# Shaping a minibinder against a DUF3833 family protein

The target is a DUF3833 family protein from Sphingomonas gellani. Its binding site lies across several strands and their connecting loops, with a hydrophobic centre and a rim rich in arginine and lysine.

Target sequence: MCLSPHHPGRRHRPTRRHRCFDPIQFFSGTTEGQARLKIMFRRGRAVQVRGVGRQDAEGTLILDQRVAQQGRPATMRQWRIRQVAPGRYAGRLSDAAGPVVGEAEGDRLHLAYAAKGGVRIDQWLVLSPDGRSARNHLAARKLGLVVARLDEVIRKVD

Starting binder sequence: NKEEILKILKEAIKEYLEYLINRAVLGYDEEEVKKKKKYYDDLEKAIIILARILFKLIKNDKNQ

Computed backbone of the complex, before any changes:
Amino acid sequence: MCLSPHHPGRRHRPTRRHRCFDPIQFFSGTTEGQARLKIMFRRGRAVQVRGVGRQDAEGTLILDQRVAQQGRPATMRQWRIRQVAPGRYAGRLSDAAGPVVGEAEGDRLHLAYAAKGGVRIDQWLVLSPDGRSARNHLAARKLGLVVARLDEVIRKVD
Amino acid sequence: NKEEILKILKEAIKEYLEYLINRAVLGYDEEEVKKKKKYYDDLEKAIIILARILFKLIKNDKNQ
Repeated sequence: MCLSPHHPGRRHRPTRRHRCFDPIQFFSGTTEGQARLKIMFRRGRAVQVRGVGRQDAEGTLILDQRVAQQGRPATMRQWRIRQVAPGRYAGRLSDAAGPVVGEAEGDRLHLAYAAKGGVRIDQWLVLSPDGRSARNHLAARKLGLVVARLDEVIRKVD
Repeated sequence: NKEEILKILKEAIKEYLEYLINRAVLGYDEEEVKKKKKYYDDLEKAIIILARILFKLIKNDKNQ
């Protein structure tokens, strides 16, 4: 949950800034990610992600990502993510095999989904204090084994 | 022998995981997937078979 208690009548005192991770807000507009992908038995490699997100009339985030890795043509993928309760998100990813589920607590967001080929994906994102960047740690599992990891820094660029 | 089978298995897994992770994480082109689907389905089957052969060889050595 990302709700702050309100105490009317309290004397104001400095509090640590806290910022709730709202993926719909964060990914709206243009974002750029720099990542390192490590697949089992292979050297790590750079991956760049450029995202353009918008909200539809119902408040659903539509995020188009261009994904480029060293030595390969760029690929495209699309997320559709909607808030379904405080701190809870549901949606789709164009190349996933099942729905995306998201849970946010404080500055952290966990996304999970089944990908094609019997792969399970978990992503743990941590929002920066200024809300302009996030770190993303992704694990890909096949048959219960982590077969790849991706570590990414995502910045809002507009 | 076990060393040779392990080497072949490792190379097969490397190739299969490249395909699998590009498809699952990086948004592999669907037309390219169709073209290569049979090859990688067969590669997955080969990995399973080689893994089973290797496990049997390891088990037999321990029972000797």

The 64-residue binder meets this site mainly through its first helix and the following loop. All structures and binding changes here come from a computational model, not from measurement. Each round mutates the template, meaning the best design so far, and mutations always refer to the binder.

## The first helix and the polar rim

Round 1, L6A/L17F/N22Q/R23Q, leaves predicted affinity about the same, and the template stays. F17 keeps the leucine's contacts with target M40 and V147 but not I39, while Q22 hydrogen-bonds to target Q69 and R72 as asparagine did. Q23 leaves target K116, and binder E30 loses its salt bridge to that lysine. Position 6 lies outside the interface.

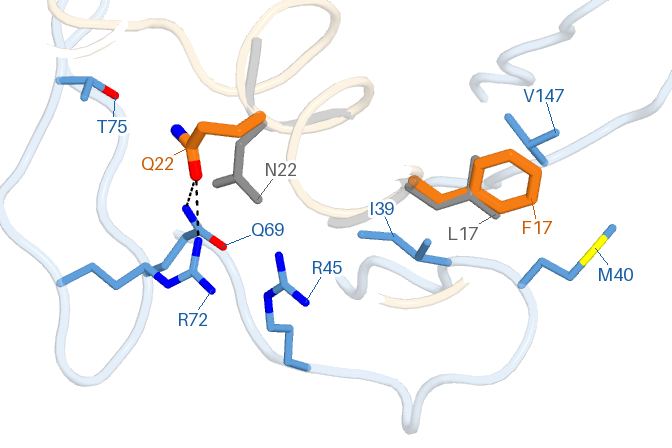
L17F and N22Q near target M40, V147, Q69 and R72, with old side chains gray, new ones orange and target residues blue. The close-ups each come from a single predicted structure, whose polar contacts are dashed; the text counts only contacts that most of the models share.

With K10R/L20I/R23N/V25Q in round 2, predicted affinity decreases sharply. R10 loses target F41, and I20 only grazes target G117 and V119, where leucine packed and also reached K142. Q25 keeps the backbone hydrogen bond to target R77 but gives up L138, while N23 still meets target K116. Poorer hydrophobic packing is a plausible cause.

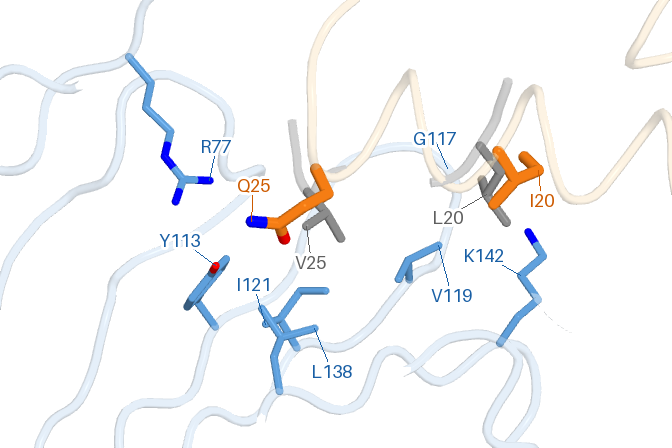
V25Q and L20I beside target R77, L138, G117 and V119.

Round 3 tests R23Y, and predicted affinity holds steady. Tyrosine lies against target K116 as arginine did, and binder Y28 gains a hydrogen bond to the backbone of target P73. A positive charge seems dispensable here, but the mutation is not carried forward.

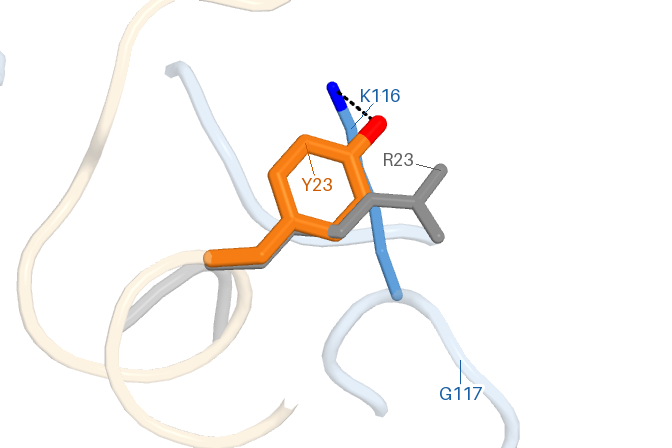
R23Y beside target K116 and G117.

N22Q alone increases predicted affinity in round 4, giving a new template. Glutamine, longer by one methylene, keeps the hydrogen bond to target Q69 and releases R72. Binder Y28 also leaves R72, instead touching target D95 and hydrogen-bonding to K116. This rearrangement may explain the gain, which the accompanying mutations perhaps masked in round 1.

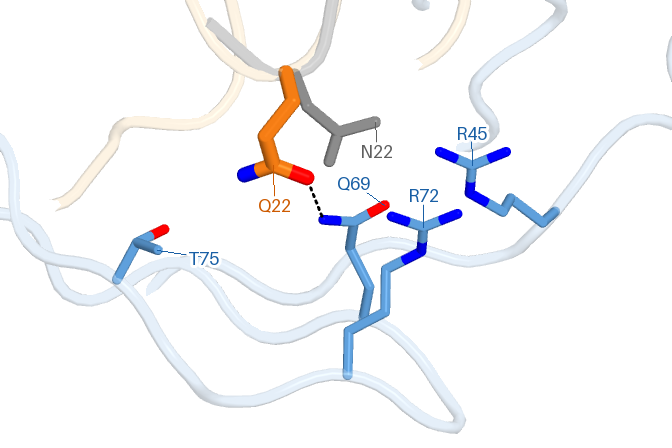
N22Q among target R45, Q69, R72 and T75.

## The helix tip and the loop

In round 5, L17Q/A24V/V25T/Y28R decreases predicted affinity steeply, and the model cannot place the binder reliably. In the template, L17 and V25 make hydrophobic contacts, A24 sits against target V119, and Y28 meets target D95 and K116. Making positions 17 and 25 polar probably costs packing, though no single mutation can be blamed.

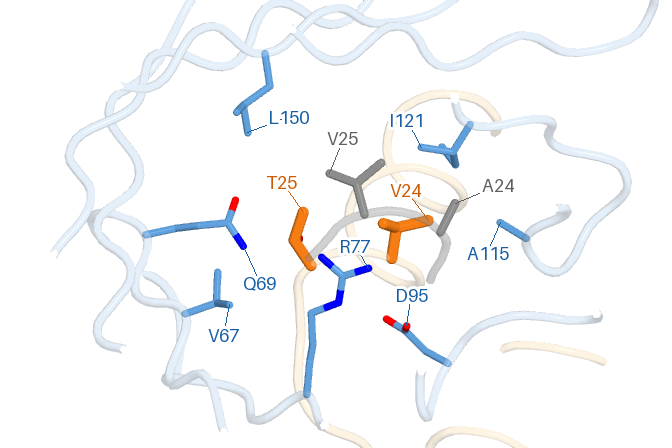
V25T and A24V laid onto the template's pose, near target R77, A115 and I121.

Predicted affinity increases with N1M/I13M/Y19F/G27A in round 6, and all four mutations join Q22 in the template. A27 retains glycine's backbone hydrogen bond to target D95 and adds packing against R77 and D95. M13 touches target F41 as isoleucine did, while positions 1 and 19 make no lasting contact. Elsewhere, binder L17 gains target F41, although binder Y28 loses the contacts acquired in round 4. The added methyl at position 27 is an appealing explanation, but it is not tested alone.

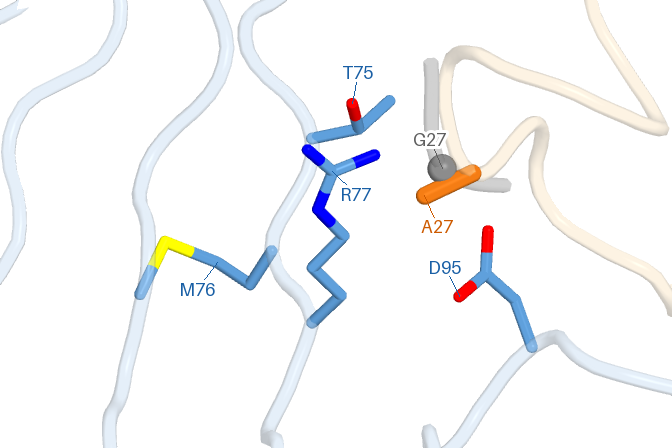
G27A beside target T75, M76, R77 and D95.

Round 7 introduces L20M/A27P/E30K/E44K, with a large decrease in predicted affinity. M20 loses the leucine's contacts. P27, which lacks a backbone NH, gives up target D95 and shifts toward V67 and T75. On the second helix, K30 forfeits the salt bridge to target K116, and K44 no longer grazes K142. Both charge reversals probably suit this basic rim poorly.

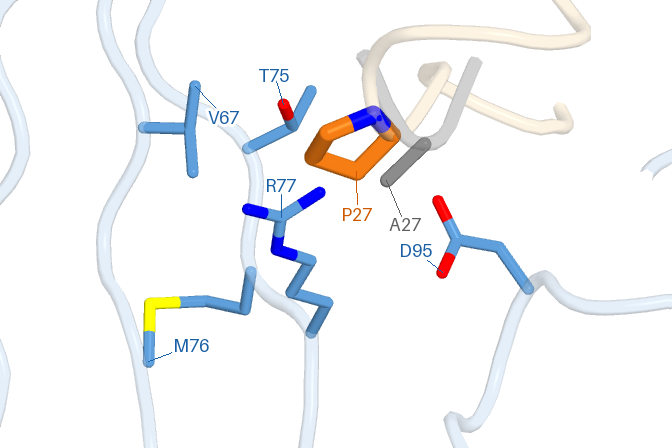
A27P among target V67, T75, R77 and D95.

Predicted affinity also decreases in round 8, with A24V/V25F/L26R/E30D. The loop shifts: F25 takes over contacts with target L37 and T75 that belonged to binder L26, and R26 turns toward target D95. V24 adds target A115, but the shorter D30 loses target K116. The aromatic ring apparently cannot make up for the displaced leucine and the lost salt bridge.

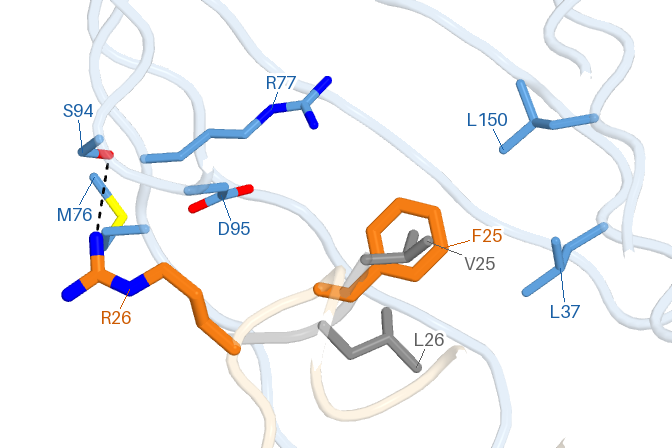
L26R and V25F near target L37, R77 and D95, with the old binder laid onto the new pose.

K14Q/R23I/V25L/A27V, in round 9, decreases predicted affinity. Q14 hydrogen-bonds to the backbone of target F41 in place of the bond to R42, and I23 stays against target K116. L25 adds target I121, yet V27 loses target D95 and binder L26 lifts away from target L37 and V47. Extra bulk on either side of L26 may unseat it.

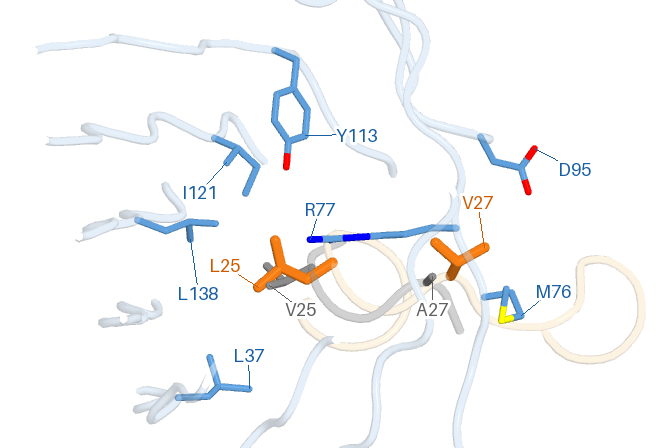
V25L and A27V near target R77, D95, I121 and L138.

## The binding face of the first helix

Round 10 isolates R23Q, and predicted affinity decreases. Glutamine still touches target K116, although binder E30 no longer packs against that lysine. Since tyrosine was tolerated in an earlier template, side-chain size may matter more than charge, but the contacts explain little.

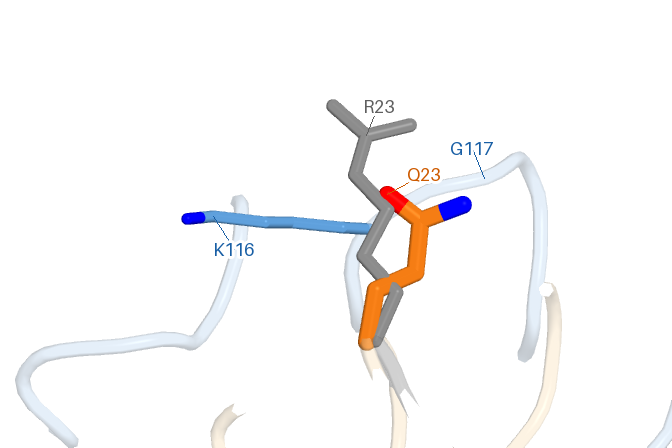
R23Q beside target K116 and G117.

A large decrease in predicted affinity follows M13V/E18D/L20A/E44Y in round 11. V13 keeps target F41, and Y44 only brushes target K142 and L143. D18 retains salt bridges to target R42 and R45 but no longer reaches R72, while A20 loses all the leucine's packing. Shortening these two side chains is the likeliest cost, one that new contacts between binder Y16 and target K142 do not offset.

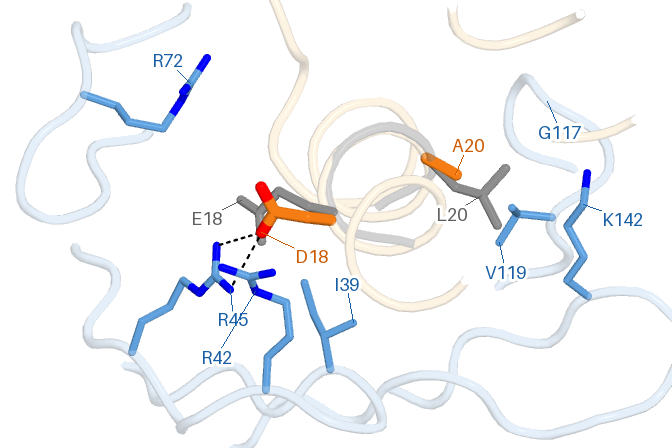
E18D and L20A near target R42, R45, R72 and V119.

In round 12, I21P decreases predicted affinity drastically and leaves no dependable binding geometry. Isoleucine packs against target L37, I39 and A148 at the centre of the site. Proline probably both removes that packing and distorts the helix, so the two effects cannot be separated.

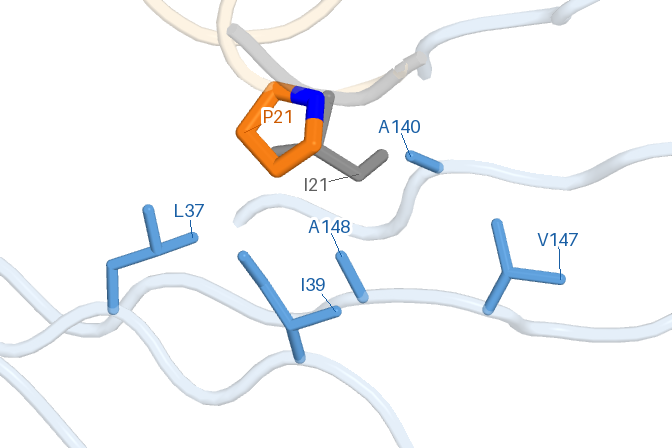
I21P near target L37, I39, A140 and A148.

Round 13 combines E18L/L20F/R23A/A24G, and predicted affinity decreases heavily, again with the binder's placement uncertain. Leucine cannot form the salt bridges that E18 makes with the target's arginines. Phenylalanine may fit poorly where L20 sat, and the last two mutations trim side chains that touched target K116 and V119. Any of these could contribute.

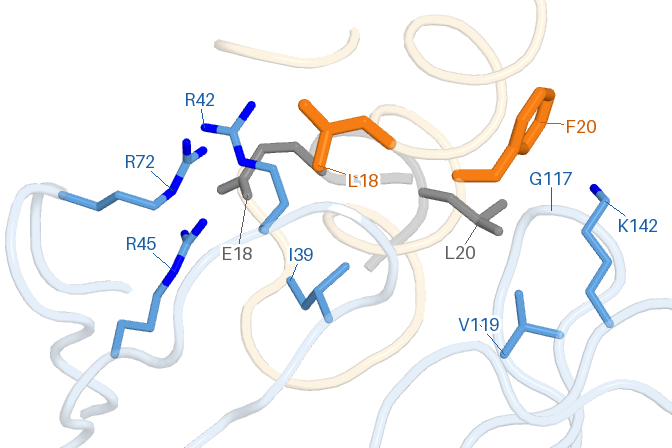
L20F and E18L near target G117, V119, R42 and R45.

A24F by itself produces a large decrease in predicted affinity in round 14. Alanine rests on target V119, whereas the ring lies against K116 and G117. Binder V25 loses target L138, and binder R23 leaves target K116 for the vicinity of the like-charged R72. The space seems too tight for an aromatic ring, forcing the helix to shift.

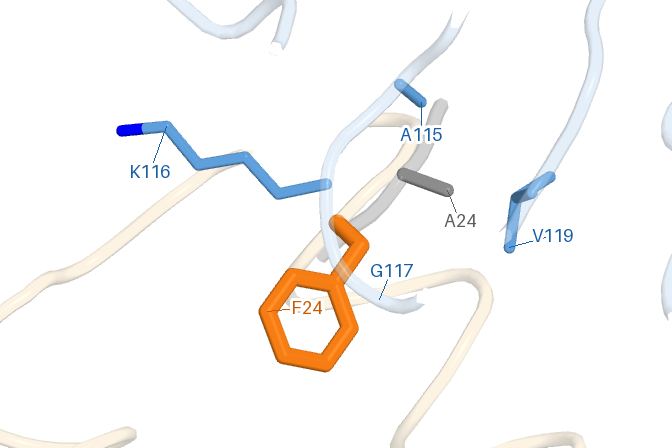
A24F beside target A115, K116, G117 and V119.

## The margins and centre of the site

For L17F/R23Q/A27G/V33A in round 15, predicted affinity decreases. F17 loses target F41, Q23 and the unmutated binder E30 both leave target K116, and G27 only skims target T75 and D95. Position 33 makes no contact. R23Q is unfavourable alone on this template, so the result does not establish the value of A27.

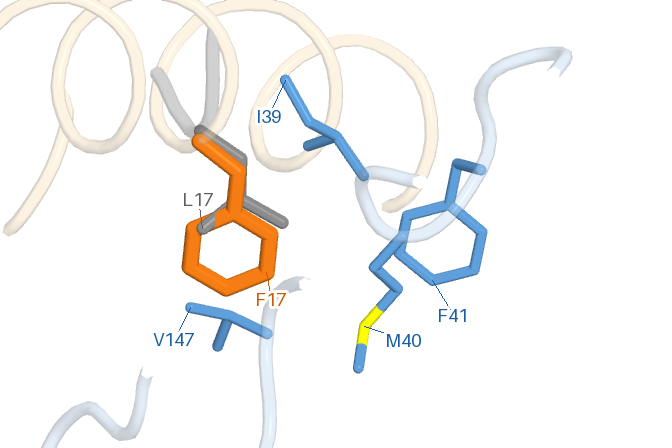
L17F beside target I39, M40, F41 and V147.

Round 16, L26K, decreases predicted affinity severely, and the model settles on no reliable complex. Leucine packs against target L37 and V47 while its backbone hydrogen-bonds to T75. Lysine would bring a charge into this hydrophobic patch, near target R72. The arginine in round 8, which turned away from the patch, fits the same interpretation.

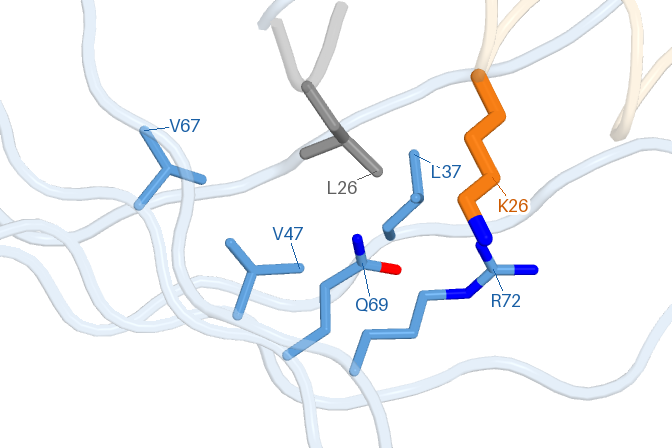
L26K laid onto the template's pose, near target L37, V47, V67 and R72.

## What the site asks of a binder

The best design is the round 6 template, carrying N1M/I13M/Y19F/N22Q/G27A. Its predicted affinity exceeds that of the starting binder, and its interface is modelled with confidence.

Final binder sequence: MKEEILKILKEAMKEYLEFLIQRAVLAYDEEEVKKKKKYYDDLEKAIIILARILFKLIKNDKNQ

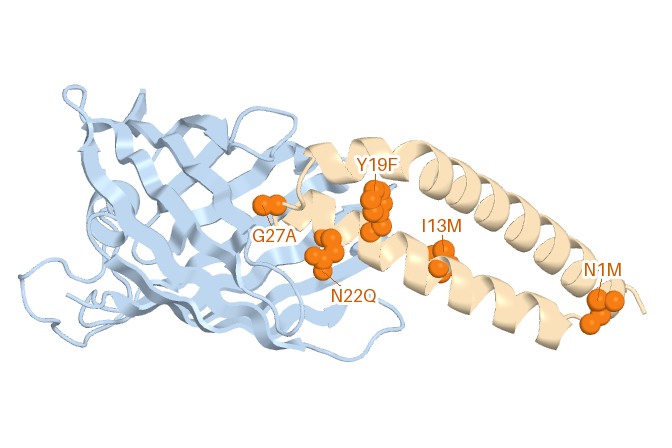
The final complex, with the target pale blue, the binder pale orange and side chains that differ from the start as orange spheres.

The predictions favor a strip of aliphatic binder side chains across the hydrophobic centre: L17 on target M40, F41 and V147, L20 on V119, I21 on L37 and I39, V25 on L138, and L26 on L37 and V47. Small residues suit position 24 and probably 27, with alanine at both in the best design.

At the rim, they favor glutamine at binder position 22 beside target Q69, a large side chain at 23 against target K116, and glutamates at 18 and 30 to reach the target's arginines and K116. The support for the glutamates, and for positions 17, 20, 25 and 27, comes only from combined mutations. The clearest things to avoid, each lowering predicted affinity greatly on its own, are proline at 21, phenylalanine at 24 and lysine at 26.